Side-chain changes in a nanobody against Shewanella nuclear transport factor 2

The target is nuclear transport factor 2 from Shewanella: MISEQFGLGVVSSYIEFLNTGNFEGIASLYSKNAIVEDPIGSDKIVGRTAIRDFYRQAVLGVHQVNQLGQVRVANNEIAFPFEVILANDPTLTISVIDTFKLNDEGEIDTMRAFWGPGNVTSL

The starting nanobody, numbered sequentially along its chain, is: QVQLVESGGGLVQAGGSLRLSCTASGRIFSTYSMAWFRQAPGKEREFLATVRWGDGKTYYMDSVKGRFTISRDKGKNTVYLQMDSLKPEDTAVYYCTAHDVYRFHKIYWGQGTQVTVSS

The predicted pose of the binder on its target:
């Protein structure tokens, strides 16, 4: 059972690292054999090394990440809504829900990002 | 896959103009945005302007609005940056980028072209 405060801290760190381009910090949140699926339906990214490389590229696309509502923490799982304003086109925004499943050490074992074409909006 | 090649950089006196070009090899879909960034020595890379490939909608940072104009030519698979009223502060390497929002994790970058504005 992961405490609510710990889960909130994981999300706060994740968002801060995205906003500062800190892909090493993001990778450190994950377990060694973690799995990322972003968006849902894409090829899974397996292992901290591949996840680090994935976020190294992903942070280049971030102008700003904003949390859009409450973080939900339930047992060892987290879900939270946020938006990404794109670095390459700041008039475009992706609305996303991420889910994390944590292991007993509080590391992310599984991350799934829920977004699709209907979640892309322009100013 | 998309490859981007910039051209048109060089040395210009303050108050002068340059037009940068960036030609893409590969298919650019309507969902792409193409943008210009620059990086001066010792500084972080700076977003300048973007154009949406499909509808041509543009967006500019305040620092260049009114002096720089981004445009695209679909027929030539090329994006341009017209730079007018150049200042020494505009000296930098200028990079062209292409990004499809649905492939968020992949931004294509050109090699960059040097622009030097002398006082």
């Amino acid at each position: 059972m992961i405490s609510e405060q710990f889960g909130l801290g994981v999300v706060s760190s994740y968002i801060e690292f995205l906003n500062t381009g800190n892909f090493e910090g993001i990778a450190s949140l994950y377990s060694k054999n973690a799995i990322v699926e972003d968006p849902i339906g894409s090829d899974k990214i397996v292992g901290r090394t591949a996840i680090r490389d994935f976020y190294r590229q992903a942070v280049l696309g971030v102008h700003q990440v904003n949390q859009l509502g409450q973080v939900r923490v339930a047992n060892n799982e987290i879900a939270f809504p946020f938006e990404v304003i794109l670095a390459n086109d700041p008039t475009l925004t992706i609305s996303v829900i991420d889910t994390f499943k944590l292991n007993d050490e509080g590391e992310i074992d599984t991350m799934r990002a829920f977004w699709g074409p209907g979640n892309v909006t322009s100013l | 896959q998309v490859q981007l090649v910039e051209s048109g950089g060089g040395l210009v006196q303050a108050g002068g103009s340059l037009r940068l070009s960036c030609t893409a090899s590969g298919r650019i879909f309507s969902t792409y945005s193409m943008a210009w960034f620059r990086q001066a020595p010792g500084k972080e890379r700076e977003f300048l302007a973007t154009v949406r490939w499909g509808d041509g909608k543009t967006y500019y940072m305040d620092s260049v609005k009114g002096r720089f104009t981004i445009s695209r030519d679909k027929g030539k698979n090329t994006v341009y940056l017209q730079m007018d009223s150049l200042k020494p502060e505009d000296t930098a390497v200028y990079y062209c980028t292409a990004h499809d929002v649905y492939r968020f994790h992949k931004i294509y970058w050109g090699q960059g072209t040097q622009v030097t504005v002398s006082s």

All structures and outcomes described here come from computational prediction, and none has been measured.

The first mutant has lysine in place of Tyr102 in CDR3, and its predicted binding is reduced relative to the starting design. The tyrosine rests against target residues Pro117 and Val120, whereas lysine only grazes the target's Trp115. Nearby, the binder's Phe104 loses touch with target Gly61 and Val84. A flexible, charged side chain probably makes a poor cover for this nonpolar patch.

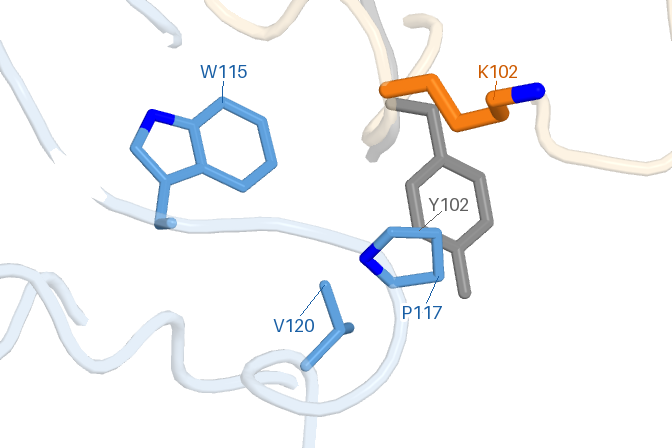
Lysine in place of Tyr102 near target Trp115, Pro117 and Val120, with the old side chain gray, the new one orange and the target's residues blue. Here and below, any dashes link polar atoms that lie close in one sampled model; only those that persist from model to model count as bonds in the text.

With leucine in place of Thr50 in CDR2, the nanobody is predicted to bind far worse. Threonine hydrogen-bonds to the backbone of Asn88 and lies against Asp89, both in a target loop. The mutant cannot be placed on the target with confidence, so its contacts are unknown, but leucine lacks the hydroxyl and may also be too bulky.

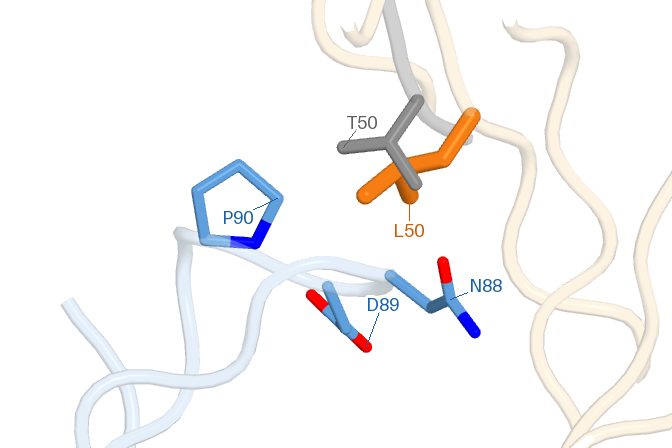
Leucine in place of Thr50, with target Asn88, Asp89 and Pro90.

Glycine in place of Ser33 in CDR1 greatly reduces predicted binding. Serine meets the same target loop, hydrogen-bonding to Asn88 through the backbone and also to Asp89. No reliable complex emerges for the mutant. Glycine removes the hydroxyl and adds backbone flexibility, either of which could loosen the hold on the loop.

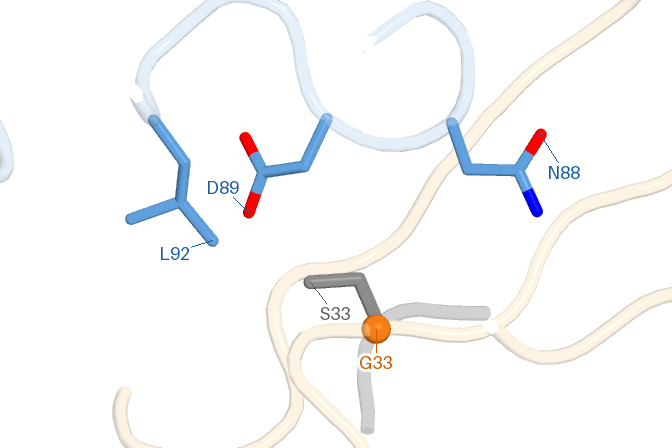
Glycine in place of Ser33, with target Asn88, Asp89 and Leu92.

Glutamine in place of His99 in CDR3 improves predicted binding. Histidine simply leans on the target's Asn88. Glutamine keeps that contact, reaches Leu86 and hydrogen-bonds to the target backbone at Gly61 and Asn88. Its flexible amide seems well suited to bridging these separate stretches of chain. Smaller shifts accompany it: the binder's Phe104 trades target Gly61 for Val62, its Arg52 gains Leu92, and its Ser33 and Phe37 lose some packing against the Asn88 loop. This mutant becomes the best design so far.

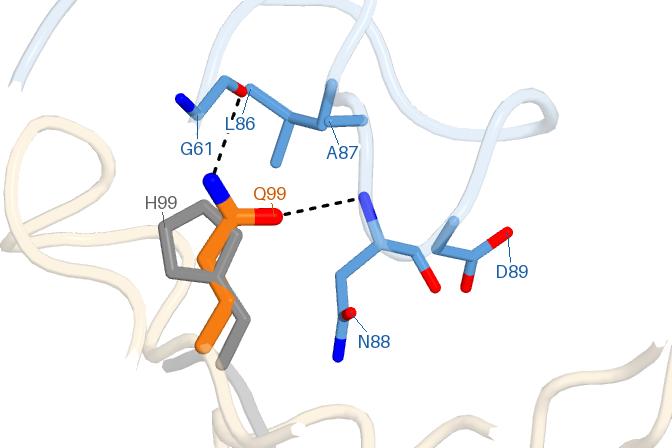
Glutamine in place of His99, with target Gly61, Leu86, Ala87, Asn88 and Asp89.

The next mutant carries isoleucine in place of Phe104 in CDR3 and is predicted to bind much worse than the best design so far. Phenylalanine occupies a hydrophobic pocket formed by target Val62, Val84, Leu86, Ile94 and Trp115. Isoleucine misses both valines, and the binder's Gln99 loses its bond to Gly61 and its contact with Leu86. Hydrophobicity alone is apparently insufficient, and the pocket seems to need the reach of a ring.

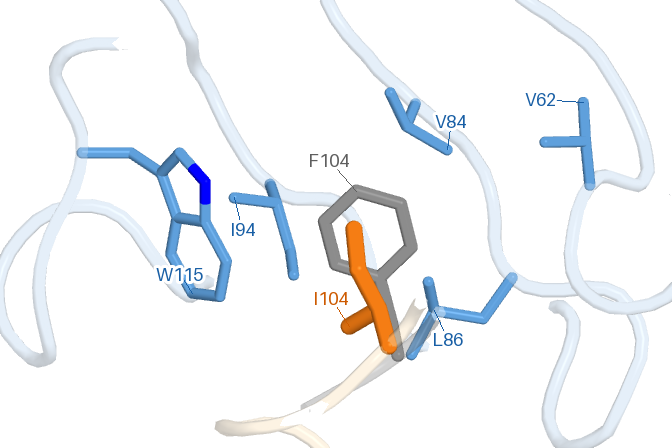
Isoleucine in place of Phe104, with target Val62, Val84, Leu86, Ile94 and Trp115.

Combining glutamate in place of Arg52 in CDR2 with methionine in place of Phe104 lowers predicted binding sharply. Arginine forms a salt bridge with the target's Asp89 and hydrogen bonds with Thr91 and Ser122; glutamate instead sets a negative charge beside that aspartate. Methionine keeps most of the pocket but misses Val62, and the binder's His105 loses a hydrogen bond to target Asp38. Charge repulsion is a plausible cause, though the two changes cannot be separated.

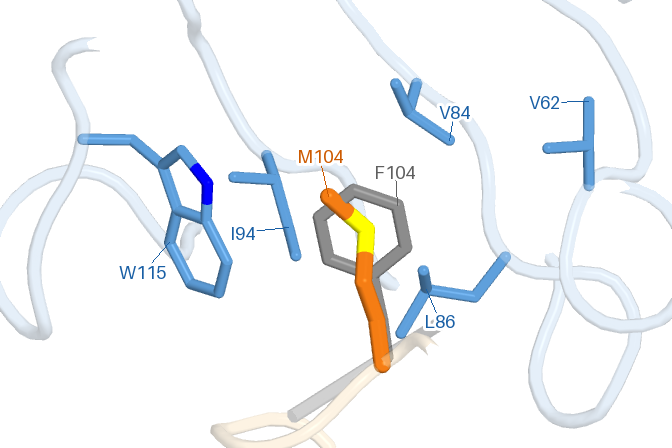
Methionine in place of Phe104, with target Val62, Val84, Leu86, Ile94 and Trp115.

Isoleucine in place of Val101 and valine in place of Tyr102, neighbors in CDR3, together leave predicted binding greatly reduced. Val101 nestles among target Leu86, Leu92, Ile94 and Val120, of which the larger isoleucine retains only Leu92 and Val120. Valine at 102 gives up Pro117 and Val120, merely brushing Trp115, and the binder's Phe104 loses Val62. Both new residues are nonpolar, so shape is the likelier problem, at either position or both.

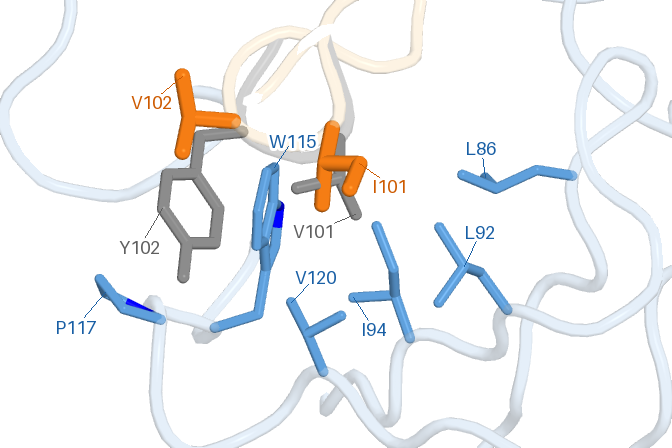
Isoleucine in place of Val101 and valine in place of Tyr102, with target Leu86, Leu92, Ile94, Trp115, Pro117 and Val120.

A mutant with glycine in place of Arg52 and aspartate in place of Tyr102 is predicted to bind far worse. Glycine forfeits the arginine's salt bridge and hydrogen bonds, while aspartate hardly reaches the target's Trp115 and Pro117. The binder's Phe104 also parts from Trp115, and its His105 from Asp38. Lost polar contacts and a charge beside a nonpolar patch could each contribute.

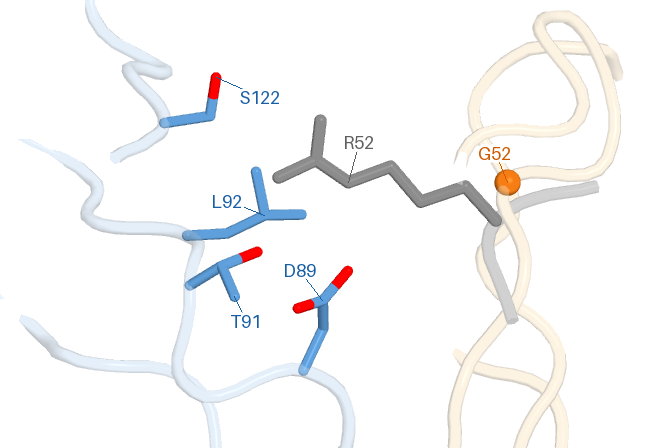
Glycine in place of Arg52, with target Asp89, Thr91, Leu92 and Ser122.

Leucine in place of Tyr102, paired with tyrosine in place of Phe104, improves predicted binding. Leucine stays against the target's Pro117 but lets go of Val120, and tyrosine meets the same pocket residues as phenylalanine. The pair preserves a nonpolar side chain at 102 and a ring at 104, but the contacts do not explain the gain, and neither change can be credited alone. Both are carried forward in the new best design so far.

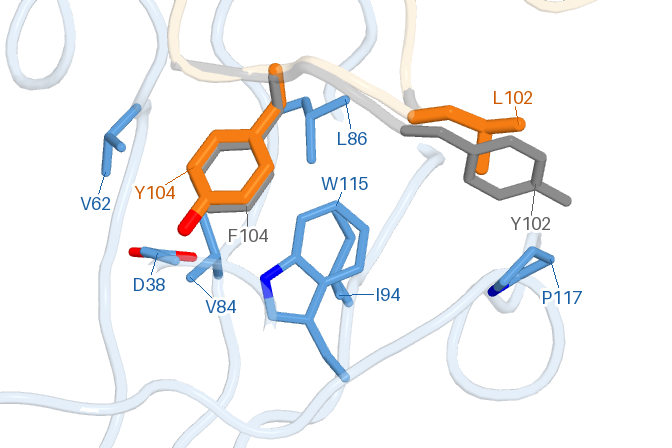
Leucine in place of Tyr102 and tyrosine in place of Phe104, with target Asp38, Val62, Val84, Leu86, Ile94, Trp115 and Pro117.

When threonine in place of Tyr104 is combined with isoleucine in place of His105, also in CDR3, predicted binding is reduced. Threonine leaves the pocket nearly empty, with just a glancing contact to Trp115. Isoleucine keeps histidine's contacts with the target's helical Phe54 and Ala58 but cannot replace its hydrogen bond to Asp38. The binder's Gln99 again loses its bond to Gly61, as it did with isoleucine at 104, hinting that the ring helps position CDR3. A few contacts gained elsewhere apparently do not compensate.

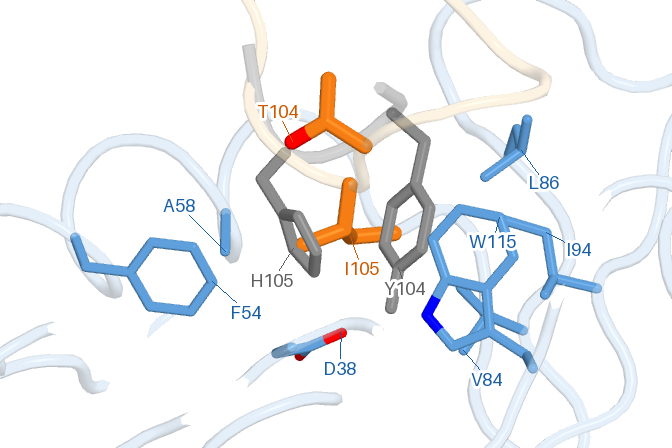
Threonine in place of Tyr104 and isoleucine in place of His105, with target Asp38, Phe54, Ala58, Val84, Leu86, Ile94 and Trp115.

Isoleucine in place of Met34 in CDR1 leaves predicted binding essentially unchanged. Either residue makes only marginal contact with the target's Asn88, so the position probably contributes little directly. Methionine is retained.

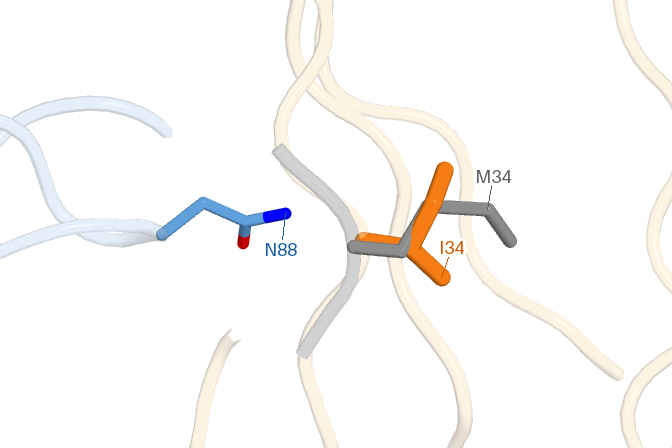
Isoleucine in place of Met34, with target Asn88.

With threonine in place of Ser33 and aspartate in place of Arg103 in CDR3, the nanobody is predicted to bind better. In the best design so far, serine's only steady contact is the backbone hydrogen bond to target Asn88. Threonine keeps it, bonds to Asn88 through its side chain as well, and lies against Asp89. Neither residue at 103 touches the target consistently, and the binder's Gln99 and Val101 shed some hydrophobic contacts. A firmer hold on the loop may explain the gain, but the charge reversal could also help against this acidic target. The mutant becomes the best design so far.

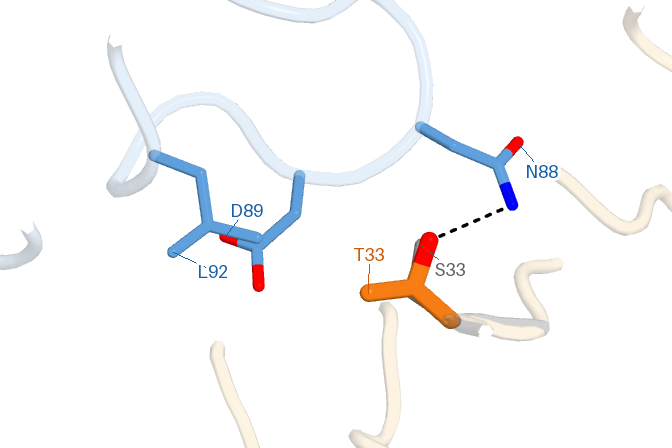
Threonine in place of Ser33, with target Asn88, Asp89 and Leu92.

Leucine in place of Val101 reduces predicted binding. Valine now touches target Leu86 and Val120, and leucine keeps only Val120. Isoleucine also lost Leu86 here, which suggests that the compact valine seats better than a larger aliphatic side chain.

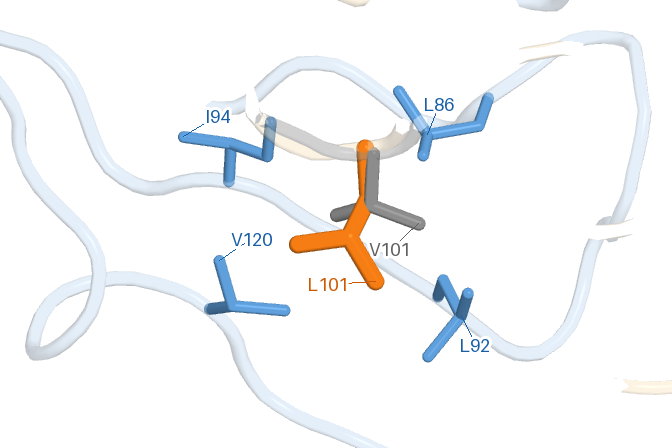
Leucine in place of Val101, with target Leu86, Leu92, Ile94 and Val120.

Isoleucine in place of Thr50 together with valine in place of Arg52 produces a large fall in predicted binding. Threonine's hydrogen bond to the target's Asn88 backbone is out of reach for a nonpolar side chain, as is the arginine's remaining bond, to Ser122. The modelled complex is too uncertain to show new contacts. The result echoes leucine at 50, although the change at 52 may share responsibility.

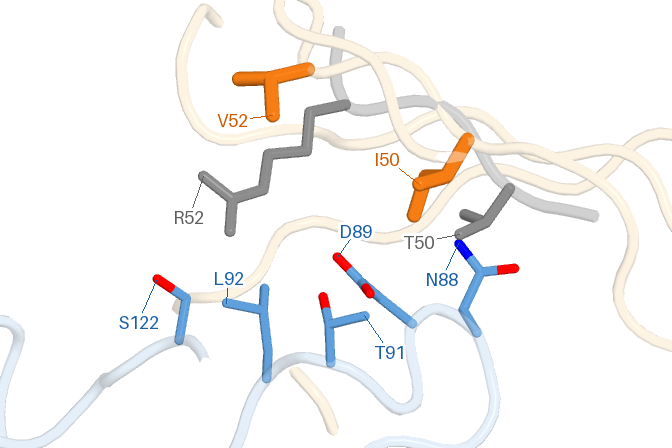
Isoleucine in place of Thr50 and valine in place of Arg52, with target Asn88, Asp89, Thr91, Leu92 and Ser122.

For valine in place of Tyr59 in CDR2, predicted binding stays about the same. Tyrosine covers target Pro90 and Thr91, while valine reaches only Thr91, and the binder's Thr33 slips off Asp89. These contacts appear to be dispensable. Tyrosine stays in the design.

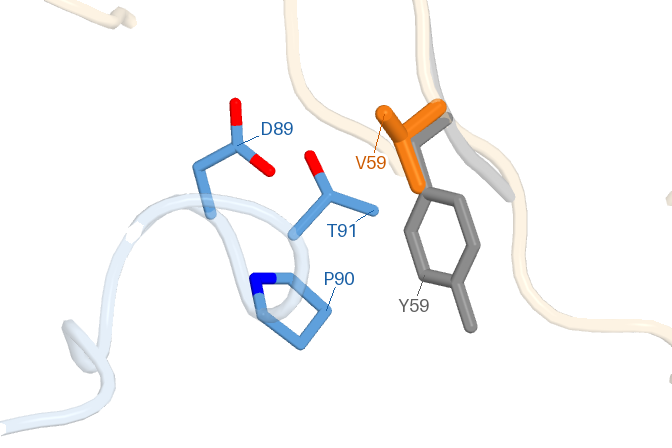
Valine in place of Tyr59, with target Asp89, Pro90 and Thr91.

Glutamate in place of Thr97, at the base of CDR3, is predicted to make binding far worse. Threonine hydrogen-bonds to the target's Asn88, and the mutant yields no dependable binding position. A longer, charged side chain probably does not fit where the binder closes around this asparagine.

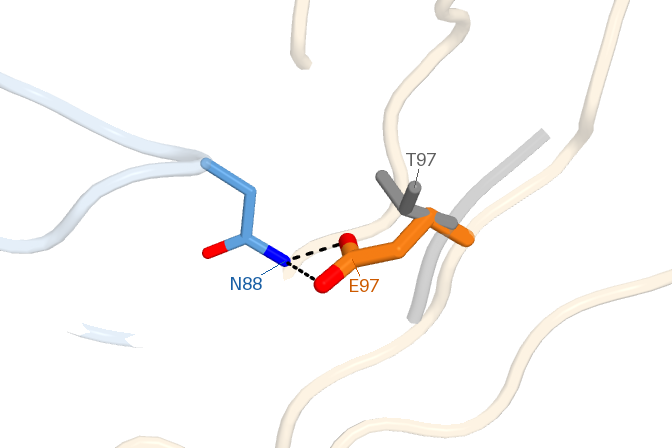
Glutamate in place of Thr97, with target Asn88.

The best design overall carries Thr33, Gln99, Leu102, Asp103 and Tyr104. It is predicted to bind far better than the starting nanobody, with a confidently modelled interface.

Its sequence is: QVQLVESGGGLVQAGGSLRLSCTASGRIFSTYTMAWFRQAPGKEREFLATVRWGDGKTYYMDSVKGRFTISRDKGKNTVYLQMDSLKPEDTAVYYCTAQDVLDYHKIYWGQGTQVTVSS

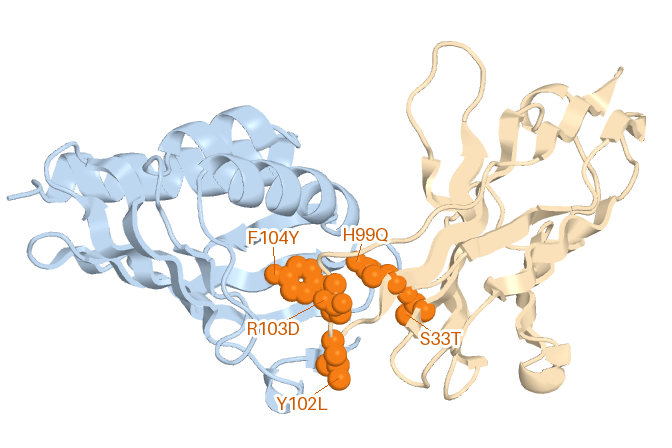
The final complex, with the target pale blue, the binder pale orange and the side chains that differ from the start as orange spheres.

The predictions favor a binder that holds two features of this target. One is the loop bearing Asn88 and Asp89, which is best met by small hydroxyl side chains at binder positions 33, 50 and 97, and by a glutamine at 99 that links the backbones of Asn88 and Gly61. The other is the hydrophobic pocket of Val62, Val84, Leu86, Ile94 and Trp115, which favors an aromatic ring at 104, supported by a compact valine at 101 and a leucine or tyrosine at 102 against Pro117. Arg52 and His105 add polar contacts and seem worth keeping, though they were changed only alongside other residues, while positions 34 and 59 tolerate the substitutions tried. The predictions argue against glycine at 33, bulky nonpolar residues at 50, glutamate at 97, larger side chains at 101, charge at 102, smaller residues at 104 and, less certainly, a negative charge facing the target's Asp89.